Scientist: The target is a DUF4398 domain-containing protein from Methylococcaceae, possibly just one domain of it. Where does our nanobody sit?

Target: MKSTIKIIALLALTNLSLPVFAEATGEAQVRAAAEGTVTKIEEAIGLLEKSADKEAIATALAEARQLQKEFRYERTERQRQRASGKLRQASDEFEKGDKAAAEATLKASLETYKEMLKIYKDAH

Starting nanobody: QVQLVESGGGLVQPGGSLRLSCAASGFTSFTRSFDILGWFRQAPGQGLEAVAAIITSSGRTYYADSVKGRFTISRDNSKNTLYLQMNSLRAEDTAVYYCAAAKGTLGSRPGVPDYWGQGTLVTVSS

Here is the predicted structure of the unmutated complex.
């Protein structure tokens, strides 16, 4: 048992390529990023509607902005760039104290990410 | 604590078939609890080769070129079991076969599963 784990860990440290599993991992990671982006934006909107702690809202927004960077799909890359611009805009609006503008901008961004997710799911 | 256990290995003649099974303890929903399930093999004196993988959310499958058309990865969620159906076996398929599982979380190293079985030996010989 421990010998098998040590052998596999050693192979990982030597950077051996495992292309079949790496391809599957890449697709699963893109899907997780896509779904996580939608979830975190929904979380941020919910926190805004409850007038929750400013740091909690900023954290949810930062996580969404990081996750969407990994939502890479050729057919939706232009949509991702536009939607990520709206996430940045919403963050700026929130920092200026314009909660209503931030919420509206987040909802528009969310709609685009949901469209992207549907396109991704239909193709995969 | 997750423990993966392979079964179904053995001695088979070239052209024959075997079905490998992989079961897990410590999860109520093994075949749905991970993002990726896969089979790996290591032939005597060789490195580790990824043979097949399945993405649990979509059912999408991937195969090494050396086994395409001969091997089929599948799962049965009701039995919490991952399978590898191996047909038209060749001497070069002789190896220890490992099942493996991974979460597809960001930051995970691609191509390296988080959980591994102990392996089952498949020998293809005349």

Colleague: On a mostly helical site, spanning target V20 to A33 and including L67, E70 and the loop residue H124. All structures and binding outcomes here are computational estimates, and none is measured.

Scientist: What do L37T in CDR1 and R60E in CDR2 do?

Colleague: They are predicted to weaken binding. Binder L37 only grazes target F21, while R60 forms a salt bridge with target E27. Glutamate there would plausibly repel E27, but the design has no reliable pose to confirm that.

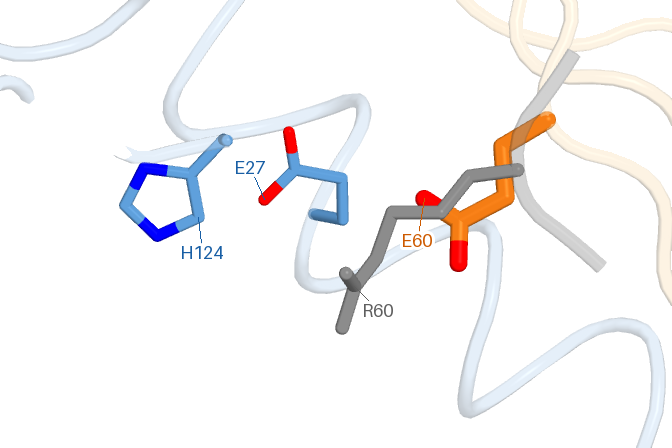
R60E near target E27 and H124, with the old side chain gray, the new one orange and target residues blue. The close-ups each come from a single predicted structure, whose polar contacts are dashed; a bond that most other predictions lack is treated as absent in the text.

Scientist: And R60Q with P110T in CDR3?

Colleague: That pair is expected to reduce affinity. Neutral glutamine cannot form the salt bridge, and replacing P110 may disturb its packing on target A22. The pose is uncertain, and either could be responsible.

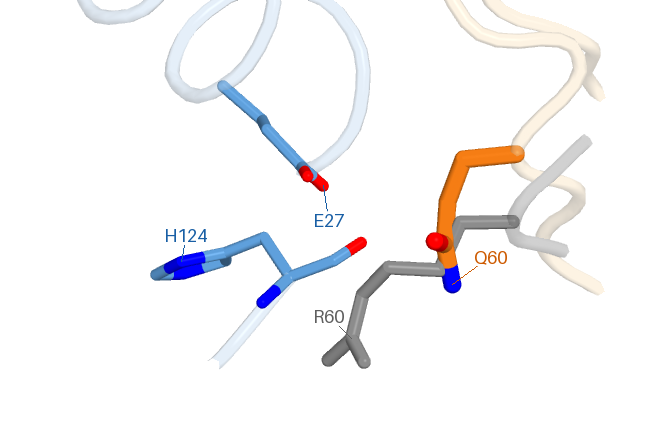
R60Q beside target E27 and H124.

Scientist: How about G104T and S108F, both in CDR3?

Colleague: Predicted binding is essentially unchanged, so the parent sequence stays. Threonine packs against target A28 and Q29, which glycine only brushes, but phenylalanine loses the backbone hydrogen bond that S108 makes to Q29. The gain and loss may cancel.

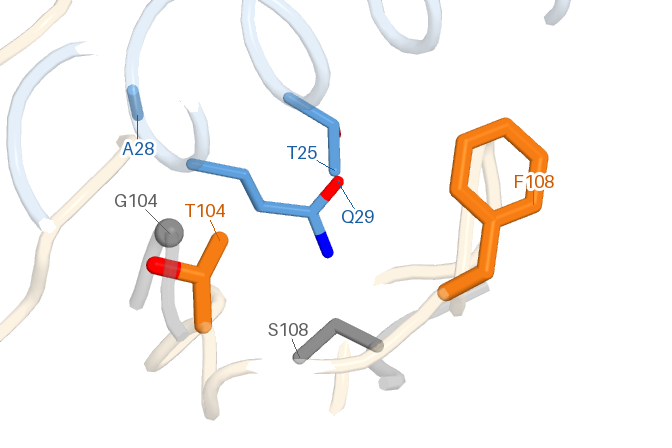
G104T and S108F with target T25, A28 and Q29.

Scientist: What about A53Y in CDR2 with G104N?

Colleague: The design is computed to be unfavorable, and no dependable pose emerges. The small binder A53 rests against target F21, so tyrosine may not fit, though asparagine could also contribute.

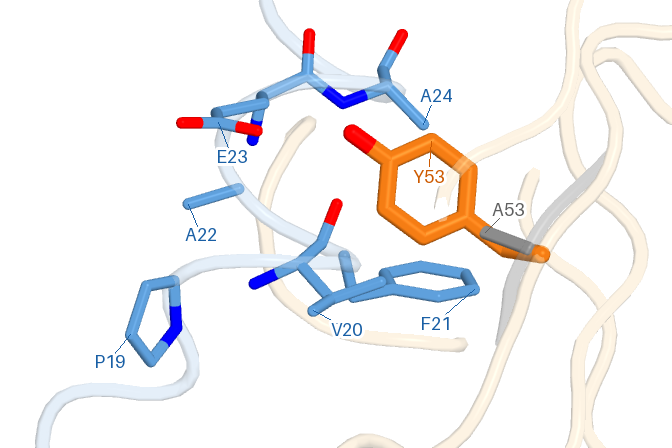
A53Y laid onto the parent's pose, with target P19 through A24.

Scientist: Suppose CDR2 takes I55Y, S57D and R60Y.

Colleague: Together they are predicted to weaken binding. In the parent, I55 lies against target A24 and E27, and S57 against target R31. The new contacts are uncertain, but two bulky rings may crowd the helix, and neither replaces arginine's charge.

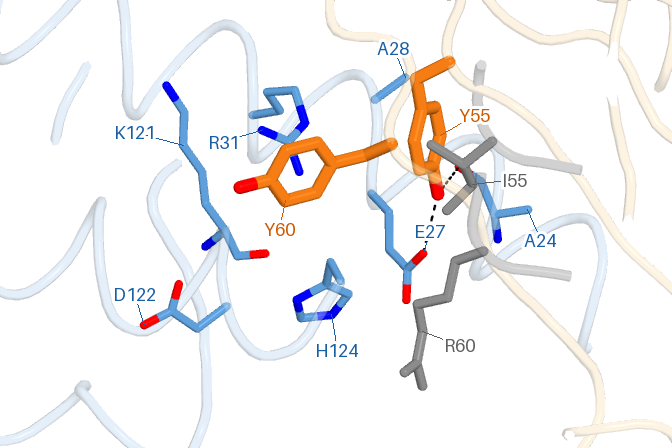
I55Y and R60Y amid target residues including A24, E27, R31 and H124.

Scientist: And L106I alone, in CDR3?

Colleague: Expected affinity stays about level, and the parent sequence stands. Both hydrophobic isomers contact target A33 and E70. Elsewhere, framework L48 trades target L11 for I8.

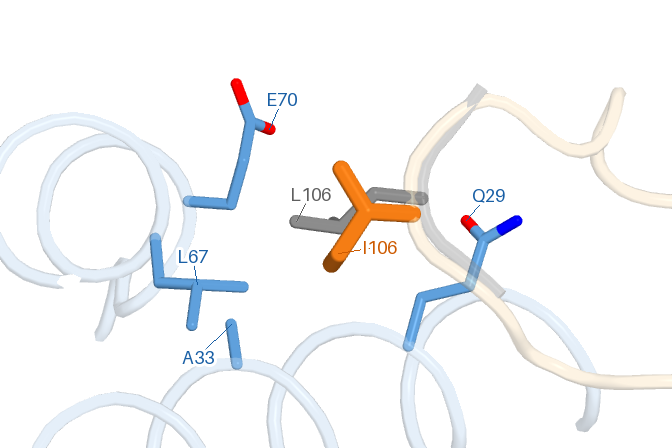
L106I with target Q29, A33, L67 and E70.

Scientist: What does V112E do in that loop?

Colleague: It is predicted to strengthen binding and enters the parent sequence. Valine and glutamate both merely skim target F21, so the contacts don't explain the gain.

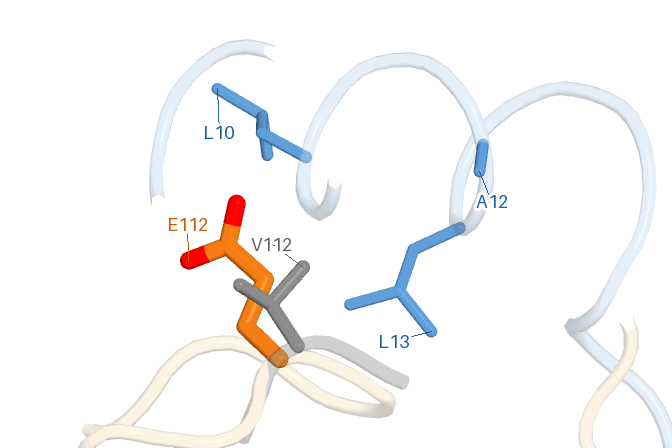
V112E with target L10, A12 and L13.

Scientist: What if Y62L in CDR2 accompanies L106I?

Colleague: The pair is expected to enhance affinity, and both are carried forward. Leucine keeps tyrosine's packing on target E23 and A24 but gives up its hydrogen bond to E27. Position 106 exchanges target L67 for A33, and binder S108 gains a hydrogen bond to target Q29. Since L106I alone is neutral in the earlier parent, Y62L or the combination probably matters.

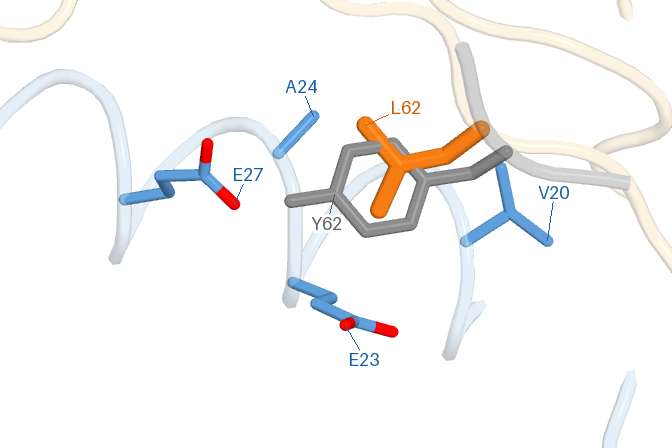
Y62L beside target V20, E23, A24 and E27.

Scientist: How does R60K fare with G107L in CDR3?

Colleague: It is computed to be strongly unfavorable, with no trustworthy pose. Binder R60 packs against target E27 and H124 besides forming its salt bridge, and lysine keeps the charge without the flat guanidinium group. Alternatively, leucine may strain the loop where glycine grazes target Q29.

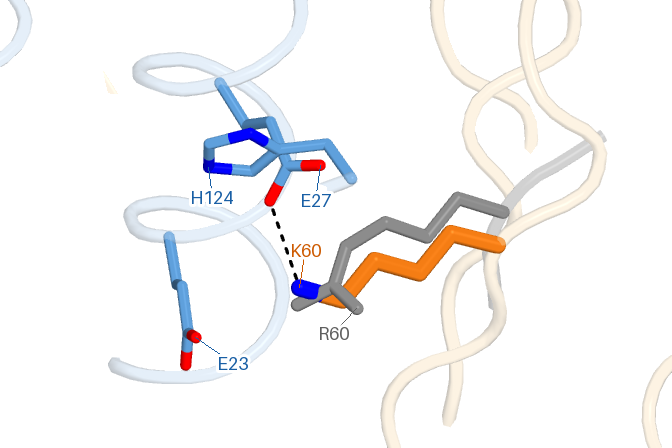
R60K near target E23, E27 and H124.

Scientist: And G104V by itself?

Colleague: This substitution is predicted to strengthen binding and joins the parent sequence. Glycine hardly reaches target Q29, whereas valine nestles against T25, A28 and Q29. Binder I106 also gains target L67. Filling that space with a compact hydrophobic group apparently outweighs losing the hydrogen bond that binder S108 has just acquired.

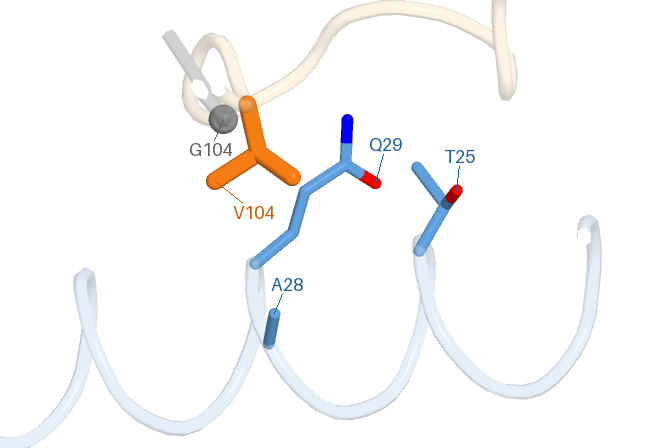
G104V with target T25, A28 and Q29.

Scientist: What about S33G in CDR1?

Colleague: It is computed to be about neutral and isn't kept. Neither residue makes a consistent contact with the target.

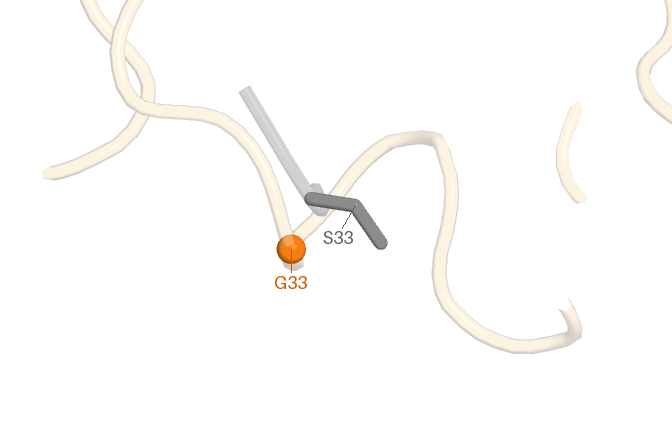
S33G, with no target residue close enough to draw.

Scientist: And T56V in CDR2, with T105V and P110N in CDR3?

Colleague: They are expected to enhance affinity, giving a new parent sequence. Position 56 still lacks steady contact, and 105 keeps its backbone hydrogen bond to target Q29. Proline packs on target A22 and T25, while asparagine only brushes T25 and Q29. As the pose shifts, binder A53 gains target F21, V104 loses target T25, and R60 loses a salt bridge to target E23. These mixed changes don't clearly explain the gain or credit any one substitution.

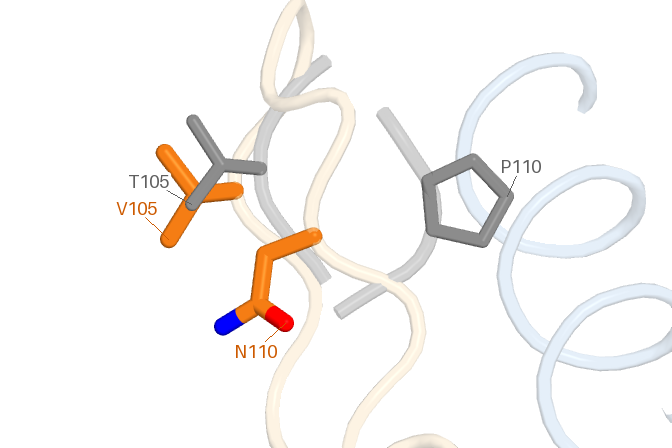
P110N and T105V, with the old binder laid onto the new pose and no target residue close enough to draw.

Scientist: What happens with V104N and S108H?

Colleague: They are predicted to weaken binding sharply. Histidine preserves the backbone hydrogen bond to target Q29, but asparagine loses valine's packing on A28 and Q29. The pose moves, separating binder A53 from target F21 and binder I106 from target E70. The polar asparagine is the likelier cause, though it isn't isolated.

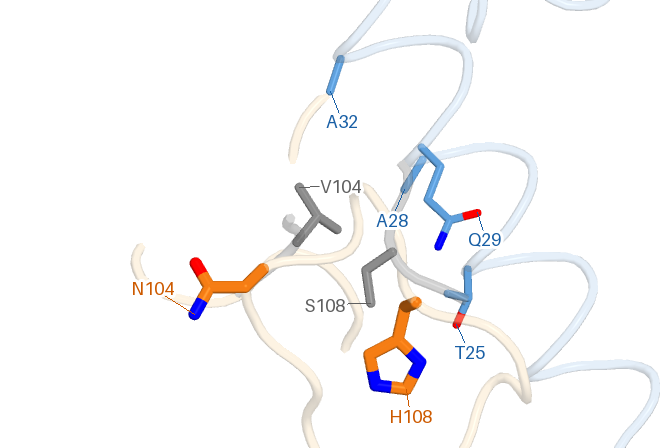
V104N and S108H with target T25, A28, Q29 and A32.

Scientist: How about I36D in CDR1 with N110H?

Colleague: That is computed to be highly unfavorable, leaving the pose unresolved. Binder I36 covers target F21, A24, T25 and A28, whereas N110 makes only glancing contact. Burying a charge against that largely nonpolar patch is probably the main cost.

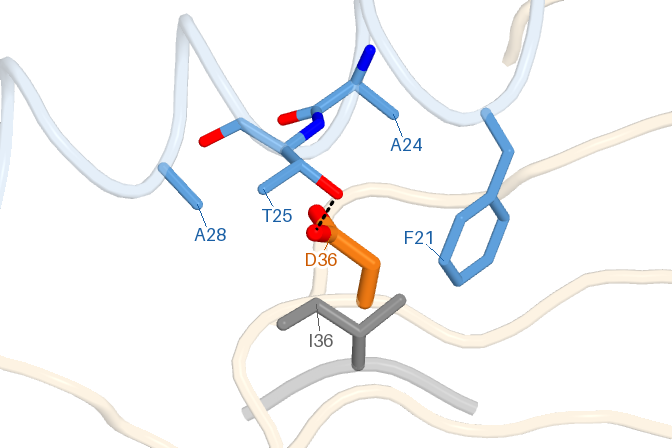
I36D with target F21, A24, T25 and A28.

Scientist: And R60Q with P113W in CDR3?

Colleague: They are expected to reduce affinity greatly. Glutamine removes the charge facing target E27, and tryptophan may be too large where proline meets target F21. Without a credible pose, both explanations are inferences.

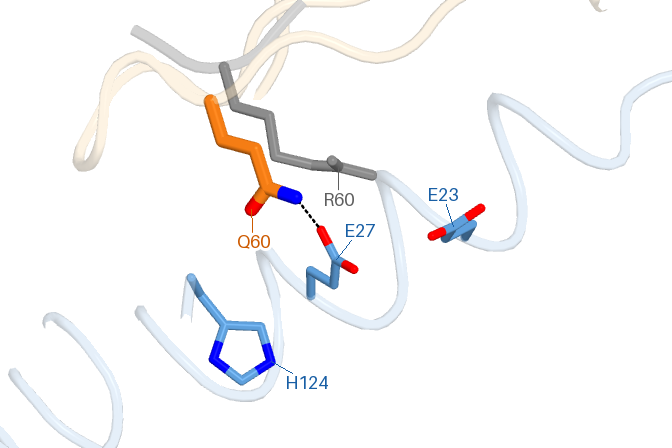
R60Q near target E23, E27 and H124.

Scientist: What do V105T, G107Y and P113F do to CDR3?

Colleague: The design is predicted to weaken binding substantially. Threonine retains the backbone hydrogen bond to target Q29, tyrosine only grazes that residue, and phenylalanine still contacts target F21. However, the pose shifts. Binder A102 loses target F21, and R60 loses its packing on target E27 and H124. Added bulk may displace the binder, and new contacts, including a salt bridge from R60 to target E23, apparently don't compensate.

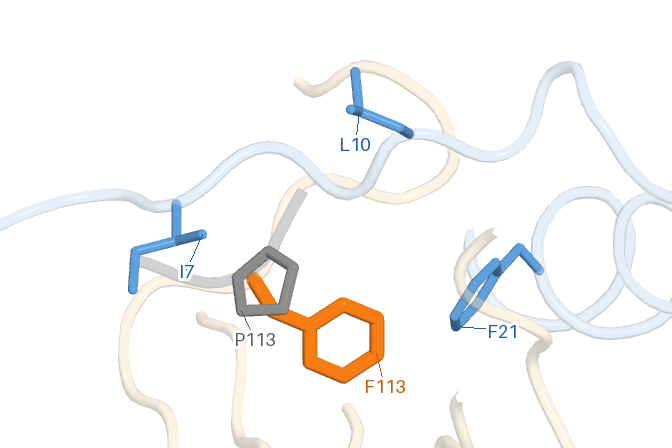
P113F with target I7, L10 and F21.

Scientist: Which design is best overall?

Colleague: The one carrying T56V, Y62L, G104V, T105V, L106I, P110N and V112E. It is predicted to bind far more strongly than the starting nanobody, with a confidently modelled interface.

Final nanobody: QVQLVESGGGLVQPGGSLRLSCAASGFTSFTRSFDILGWFRQAPGQGLEAVAAIIVSSGRTLYADSVKGRFTISRDNSKNTLYLQMNSLRAEDTAVYYCAAAKVVIGSRNGEPDYWGQGTLVTVSS

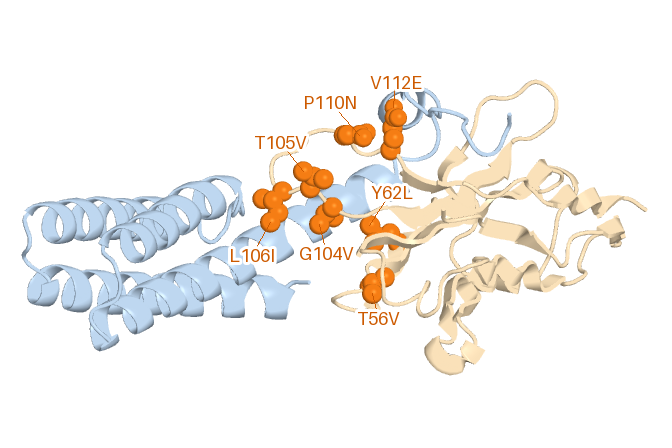
The final complex, with the target pale blue, the binder pale orange and side chains that differ from the start as orange spheres.

Scientist: So what does this target want from a binder?

Colleague: The predictions favor compact hydrophobic side chains along its helix. Binder I36, F40, A53, A102 and P113 surround target F21, while binder I55 and L62 meet target A24. Valine at 104, against target A28 and Q29, is the clearest single packing gain. Binder I106 reaches target A32, A33, L67 and E70, though leucine also serves.

For polar contacts, they favor backbone hydrogen bonds from positions 105 and 108 to target Q29, and arginine at 60 facing target E27. Binder R109 also forms a salt bridge with target E70, though its contribution is untested.

They argue against replacing R60, placing a charge at 36 or asparagine at 104, and adding bulk at 53, 107 or 113. Each of those warnings rests on designs with several substitutions, so the individual costs remain uncertain.